Biochemist: What surface does this nanobody cover on its target, a bacterial thioredoxin family protein?

The target sequence is: MNLGEKIIDFNLFGVDDSYFSVDSINNEKKIVVFFTCNHCPYVHAYEERIMNLQNEYAESVQFIGINSNDDKKYPEDSFEKMKERSNIRGYNFPYLHDSDQKIAKLYDASHTPHFFVFSKKILIYKGKFDDNWSNKSKVVKTYLEDSIKNTSFNPQDTFPVGCTIKWR

The starting nanobody is: QVQLQESGGGLVQAGGSLRLSCAASGYPLSLLKMAWYRQAPGKEREFVAAISIRGSILYADSVKGRFTISRDNAKNTVYLQMNSLKPEDTAVYYCAAFDLSPEIWALYWGQGTQVTVSS

Predicted complex (target, then binder):
Amino acid sequence: MNLGEKIIDFNLFGVDDSYFSVDSINNEKKIVVFFTCNHCPYVHAYEERIMNLQNEYAESVQFIGINSNDDKKYPEDSFEKMKERSNIRGYNFPYLHDSDQKIAKLYDASHTPHFFVFSKKILIYKGKFDDNWSNKSKVVKTYLEDSIKNTSFNPQDTFPVGCTIKWR
Amino acid sequence: QVQLQESGGGLVQAGGSLRLSCAASGYPLSLLKMAWYRQAPGKEREFVAAISIRGSILYADSVKGRFTISRDNAKNTVYLQMNSLKPEDTAVYYCAAFDLSPEIWALYWGQGTQVTVSS
Repeated sequence: MNLGEKIIDFNLFGVDDSYFSVDSINNEKKIVVFFTCNHCPYVHAYEERIMNLQNEYAESVQFIGINSNDDKKYPEDSFEKMKERSNIRGYNFPYLHDSDQKIAKLYDASHTPHFFVFSKKILIYKGKFDDNWSNKSKVVKTYLEDSIKNTSFNPQDTFPVGCTIKWR
Repeated sequence: QVQLQESGGGLVQAGGSLRLSCAASGYPLSLLKMAWYRQAPGKEREFVAAISIRGSILYADSVKGRFTISRDNAKNTVYLQMNSLKPEDTAVYYCAAFDLSPEIWALYWGQGTQVTVSS
């Protein structure tokens, strides 16, 4: 998926035991779709930072987490384990299961976490959260936050930092 | 807009029991996922128990078999029955409500209630 492309719609089953459709989100909200999983240390390092941004920008931004990892070979990515992770961490965003990996392929996602930010349903940013996964206090470049808070953000991308998505 | 008020905390001896209540107002409890979290001084907030809109329940391993979460939708209240209390259970207990509708996706916190378990 390239900058300036329209969001690819999805309707996925989530940890709340219901389907979530991206096309139901208010067009005035920015949408952050991110590919994630239950067991990656990069995902774990970013969870609190993601939840803090969702809380801070709740009226103007919607984060959506998608787990696309093969859960046959990697049972820690099972839907039941997704429910556990969501409850343990207190996820304040939808956490959805892409069990056939179709959405990850359509987005051309490669890593966990891998972020895709949309303004008025148009891709304006893709890549990593910030420039320091392991030490929040040393962050200098706040790529994701800049894309959601700045009304004049110039579209750009970065290479994601994380585990590779576990393909079938 | 959901407002949450916890009650039922206090001082109890080890091995004792307490029942926490969380009264919700401004929104029907039947439309919310409800959870309890706790935070001891100097520690991060940790998960205790959750009950989904449809009644599915999950407990943290540290409380499983000792604590019971339940809800009474008619009273708009969620409960945490805490039995066989240990000094390690000493914390501020927070009620949390999750509005999971696609347009909202909001998380609401209560103010917390102190539970102190003496040895």

Structural biologist: It covers the end of a target helix around Asn87, the following loop through Pro94, and a neighbouring patch including Asp16, Phe20 and Gln62. Numbering is sequential along each chain, with no antibody scheme. All structures and binding outcomes here are predicted rather than measured.

Biochemist: How's binding affected by changing the binder's Leu58 and Leu100 both to Phe?

Structural biologist: Positively, in the prediction, so this mutant becomes the baseline. In CDR2, Phe58 rests on target Lys83, where leucine lay against Glu84 and Asn87. In CDR3, position 100 stays against target Asp16. The larger rings may cover more surface, but their contributions can't be separated.

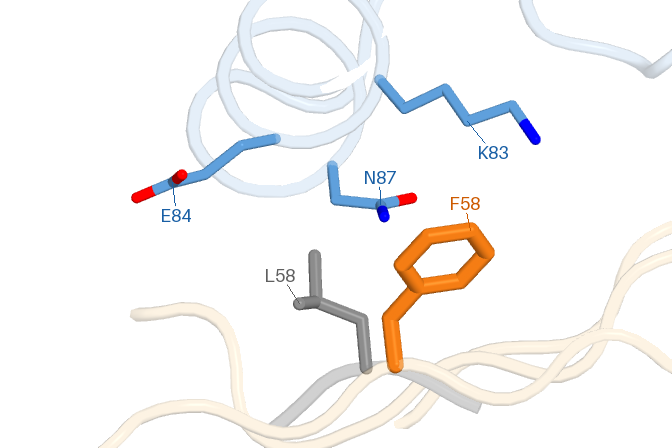
Leu58 to Phe, with the old side chain gray, the new one orange, and target Lys83, Glu84 and Asn87 blue. In every panel, a dashed line is a polar contact in that particular model; the discussion ignores those that don't recur across predictions.

Biochemist: How does Ser56 to Asp with Phe58 to Arg look for binding?

Structural biologist: Poor; predicted binding deteriorates, and the baseline stays. Position 56 loses its faint touch on target Asp17. Arg58 forms a salt bridge with target Glu80 but sits near the positive Lys83. Although binder Glu44 gains a bridge to target Arg89, charge repulsion and lost CDR3 contacts may outweigh both pairings.

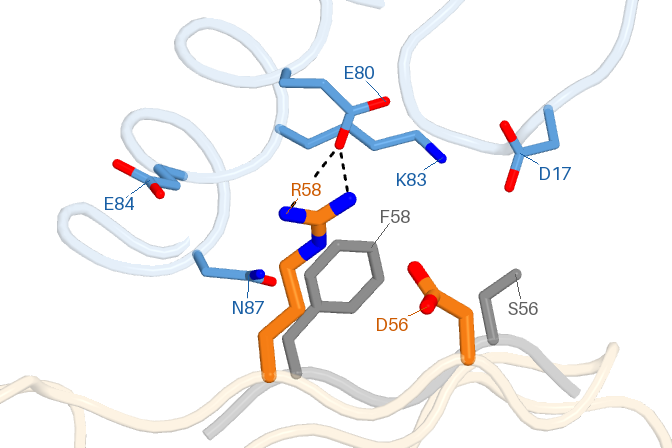
Ser56 to Asp and Phe58 to Arg, with target Asp17, Glu80 and Lys83.

Biochemist: Would you expect Arg54 to Asn to destabilise the complex?

Structural biologist: No, predicted stability stays about the same, so Arg54 remains. This CDR2 arginine lies against target Asp17 and hydrogen-bonds to its backbone. Asparagine also bonds to Asp17, which may make it an even trade.

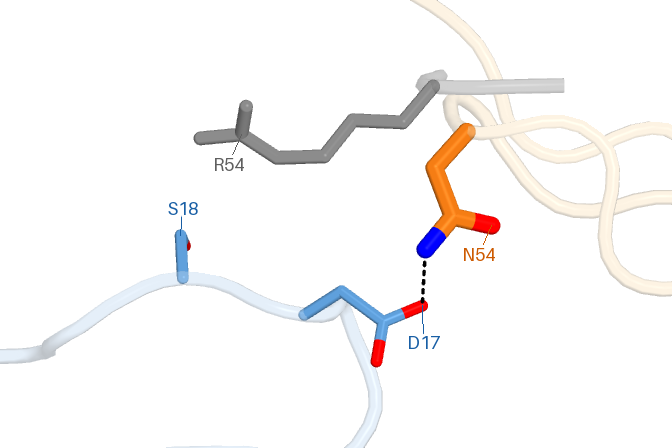
Arg54 to Asn, with target Asp17 and Ser18.

Biochemist: How would binding shift if the binder took on Ile104 to Arg?

Structural biologist: It is predicted to strengthen, and Arg104 joins the baseline. Neither side chain holds a steady target contact from this CDR3 position, and binder Pro102 leaves target Ser24, so the contacts don't explain the gain.

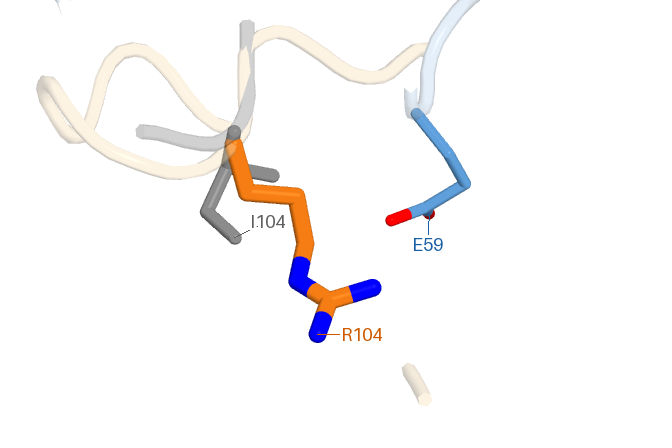
Ile104 to Arg, with target Glu59.

Biochemist: Is Phe100 to Asp likely to make the binder stickier?

Structural biologist: No, it is predicted to be far less sticky, so Phe100 stays. The ring lies against target Asp16, whereas the mutant has no reliably modelled pose. Replacing that packing with a negative charge beside another plausibly causes repulsion.

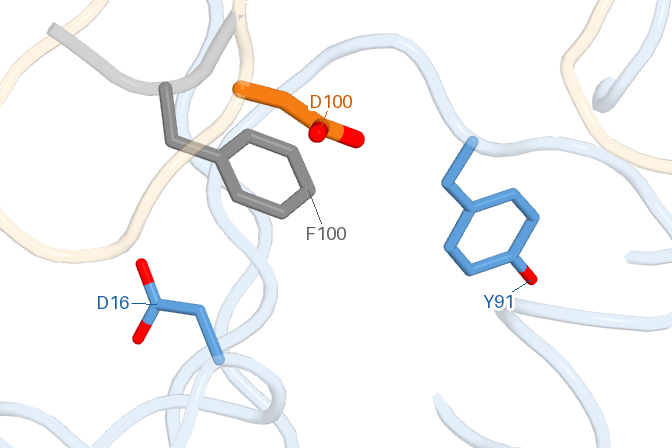
Phe100 to Asp, with target Asp16 and Tyr91.

Biochemist: How's binding affected by Trp105 to Arg?

Structural biologist: Negatively, as modelled, and the baseline holds. This CDR3 tryptophan spans target Phe20, Gln62, Phe93 and Pro94. Arginine keeps only Gln62 and Phe93, although binder Pro102 settles against target Phe20 and Ser24. A charged side chain probably suits this largely hydrophobic patch less well.

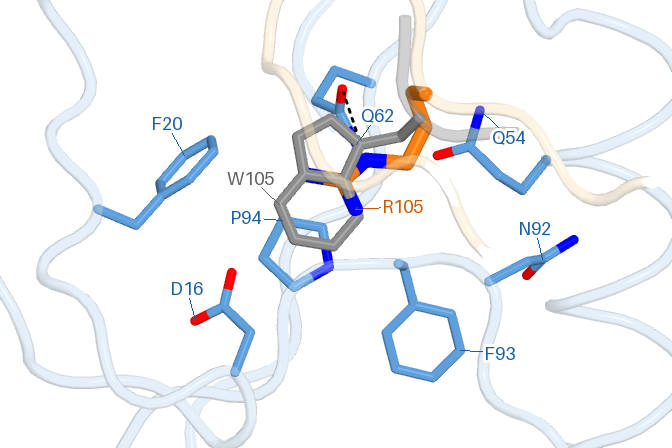
Trp105 to Arg, with target Phe20, Gln62, Phe93 and Pro94.

Biochemist: How does Glu103 to Gly with Leu107 to Ser look?

Structural biologist: Promising: computed binding improves, and both CDR3 mutations enter the baseline. Glu103 only grazes target Lys29, while Gly103 hydrogen-bonds to it through the backbone. Leu107 brushes target Gly90 and Asn92, and serine brushes Asn55 and Asn92. A small polar residue may suit those neighbours, but this pair alone can't assign credit.

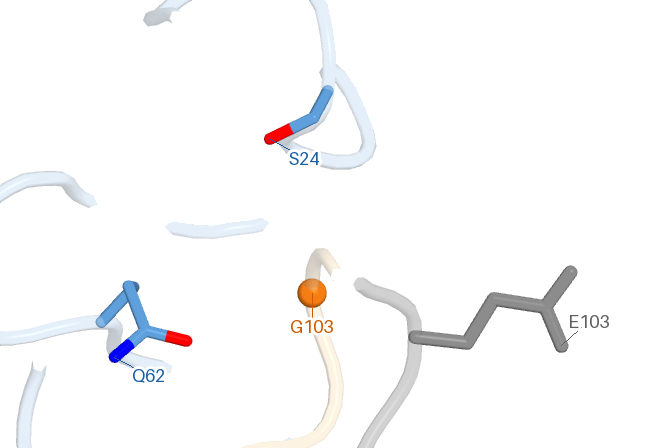
Glu103 to Gly, with target Ser24 and Gln62.

Biochemist: Would you expect Phe58 to Asn with Trp105 to Ile to destabilise the complex?

Structural biologist: No, modelled stability is about the same, and neither is kept. Phe58 now rests on target Lys83 and Asn87, while asparagine just skims Asn87. Ile105 gives up tryptophan's patch for a light touch on target Ala58. New contacts may compensate: binder Ser52 and Arg54 engage target Asp17, and binder Phe100 meets target Asn92.

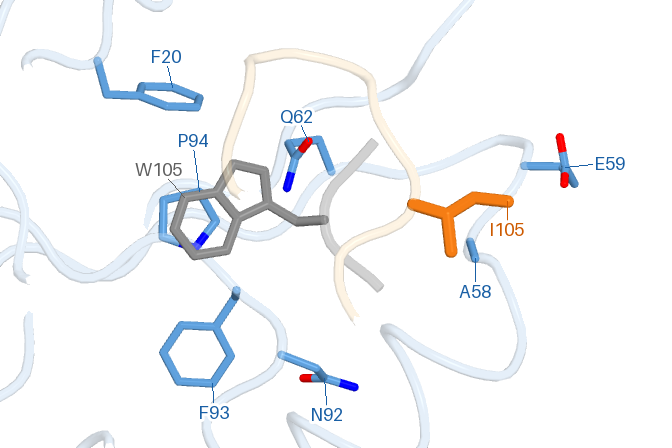
Trp105 to Ile, with target Phe20, Ala58, Phe93 and Pro94.

Biochemist: How would binding shift with Arg54 to Lys and Gly103 to Pro?

Structural biologist: It would be expected to weaken, so the baseline stands. Lys54 packs against target Asp17 and bonds to its backbone, where arginine now makes only glancing contact. Position 103 keeps its backbone bond to target Lys29. Those contacts don't account for the loss, though proline might constrain the loop awkwardly.

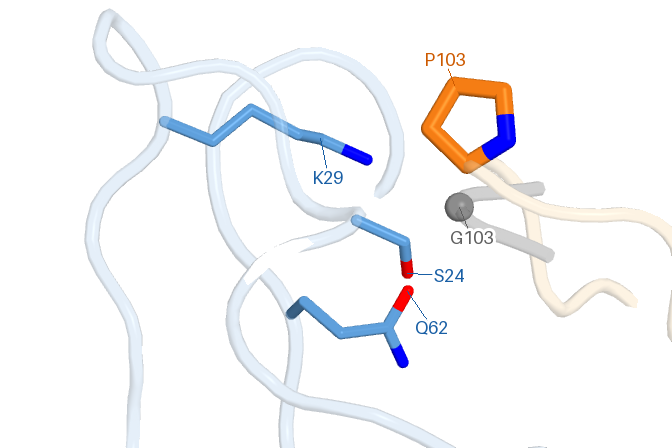
Gly103 to Pro, with target Ser24, Lys29 and Gln62.

Biochemist: Is Phe58 to Tyr likely to make the binder stickier?

Structural biologist: No, predicted binding is essentially unchanged, and Phe58 stays. Tyrosine loses target Lys83 but still rests on Asn87, and its hydroxyl appears to add nothing.

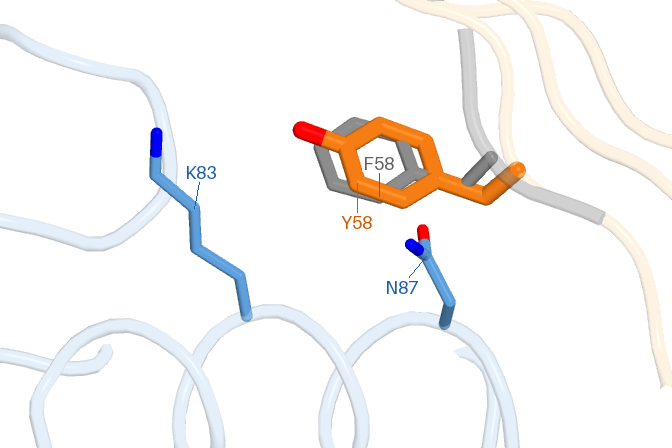
Phe58 to Tyr, with target Lys83 and Asn87.

Biochemist: How's binding affected by Trp105 to Tyr with Ser107 to Arg?

Structural biologist: It isn't, really, in the prediction, so neither is adopted. Tyr105 keeps tryptophan's contacts with target Phe20, Phe93 and Pro94, and hydrogen-bonds to Asp16. Arg107 trades serine's light contacts for a bond to the backbone of target Gly90. Another aromatic ring seems acceptable at 105, at least in this pairing.

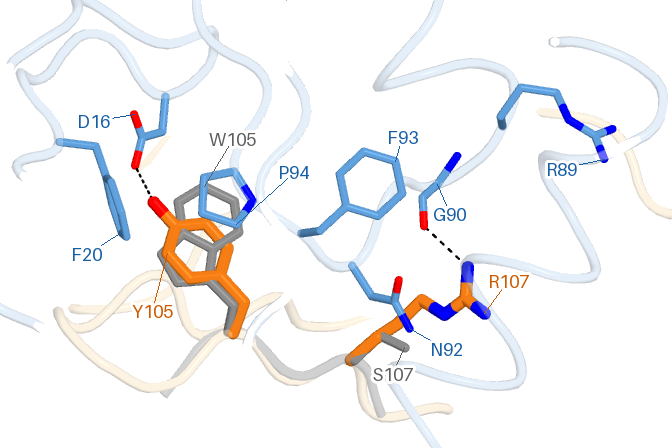
Trp105 to Tyr and Ser107 to Arg, with target Asp16, Phe20, Gly90, Phe93 and Pro94.

Biochemist: How does Arg104 to Lys look for binding?

Structural biologist: Unremarkable, with computed binding about level, so Arg104 remains. Arginine only brushes target Gln62, and lysine has no stable partner. Their shared positive charge may be what counts.

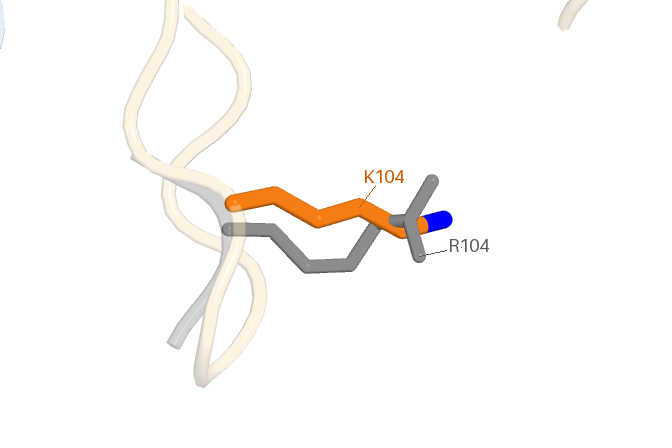
Arg104 to Lys, with no target residue near enough to draw.

Biochemist: Would you expect Phe98 to Val with Gly103 to Arg to destabilise the complex?

Structural biologist: Yes, it is predicted to be greatly destabilised, and both are dropped. In CDR3, Phe98 lies on target Gly90 and Tyr91, while the shorter valine scarcely reaches Tyr91 and Asn92. Arg103 keeps the backbone bond to target Lys29. Elsewhere, binder Ser107 gains bonds to target Asn55, and binder Trp105 leaves target Asp16. Lost ring packing, positive charge near Lys29, or both could be responsible.

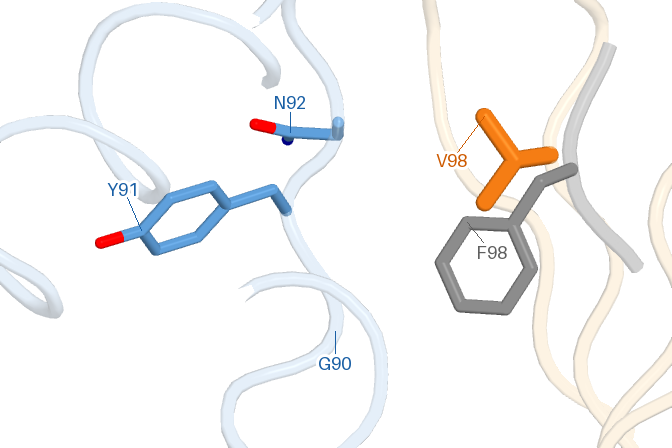
Phe98 to Val, with target Gly90, Tyr91 and Asn92.

Biochemist: How would binding shift with Gly103 to Glu?

Structural biologist: It is expected to strengthen, so the starting glutamate returns to the baseline. The backbone bond to target Lys29 persists, and the gains lie elsewhere: binder Arg104 forms a salt bridge with target Glu59, while binder Tyr37 and Ser107 hydrogen-bond to target Gly90 and Asn55, respectively. This suggests that Ser107, rather than glycine, drives the earlier paired gain.

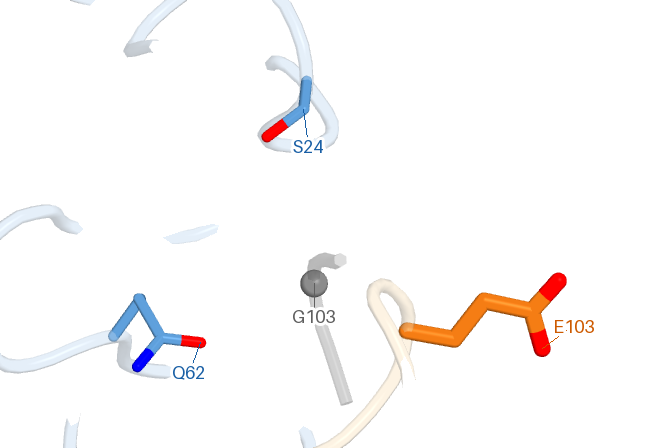
Gly103 to Glu, with target Ser24 and Gln62.

Biochemist: Is Arg104 to Asn with Trp105 to Arg likely to make the binder stickier?

Structural biologist: No, far less sticky by prediction, so the baseline holds. Asn104 loses target Ala58 and the Glu59 salt bridge, and merely grazes Lys29. Arg105 keeps target Phe20, Gln62 and Pro94 but loses Asn92 and Phe93. Extra packing by binder Phe58, Phe98 and Phe100 apparently can't compensate, and both mutations may contribute.

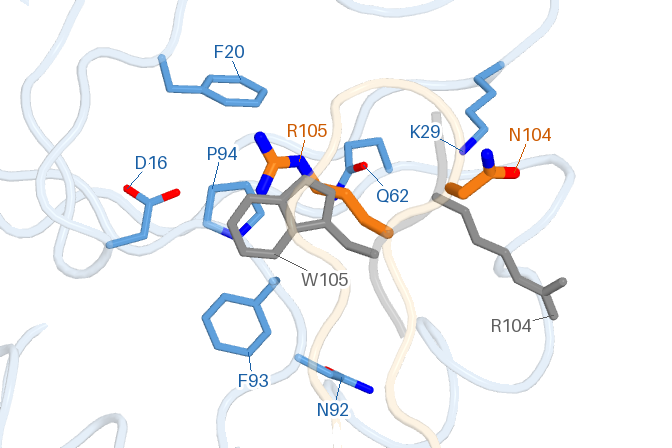
Arg104 to Asn and Trp105 to Arg, with target Phe20, Lys29, Gln62, Asn92, Phe93 and Pro94.

Biochemist: Which design comes out best overall?

Structural biologist: The one carrying Leu58 to Phe, Leu100 to Phe, Ile104 to Arg and Leu107 to Ser. Its predicted binding is far better than the starting design's, and its interface is confidently modelled.

Its sequence is: QVQLQESGGGLVQAGGSLRLSCAASGYPLSLLKMAWYRQAPGKEREFVAAISIRGSIFYADSVKGRFTISRDNAKNTVYLQMNSLKPEDTAVYYCAAFDFSPERWASYWGQGTQVTVSS

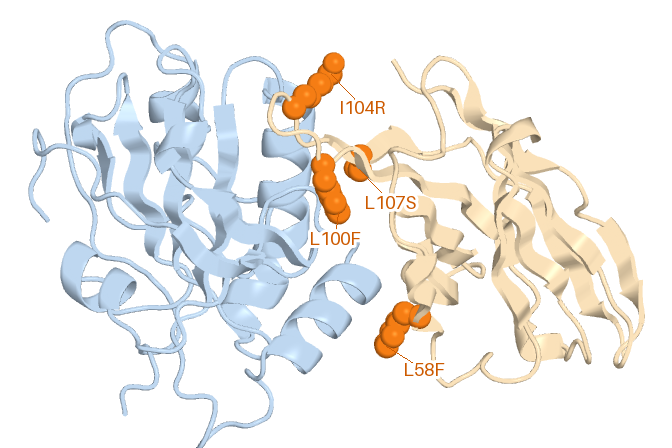
The final complex, with the target pale blue, the binder pale orange, and side chains that differ from the start as orange spheres.

Biochemist: So what does this target want from a binder?

Structural biologist: The predictions favor aromatic packing: binder Phe98 on target Gly90 and Tyr91, Phe100 on target Asp16, and Trp105 across target Phe20, Phe93 and Pro94. Target Asn87 is met by Phe or Tyr at binder position 58, along with the binder's unvaried Lys33, Tyr37 and Phe47. The rings at 58 and 105 seem replaceable when other contacts compensate.

Around that core, the predictions favor polar binder residues: glutamate at 103, a positive charge at 104 near target Glu59, and serine at 107 beside target Asn55. They disfavor aspartate at 100 and arginine at 105. On the weaker evidence of paired mutations, they also argue against charges at 56 and 58, a smaller side chain at 98, and proline or arginine at 103.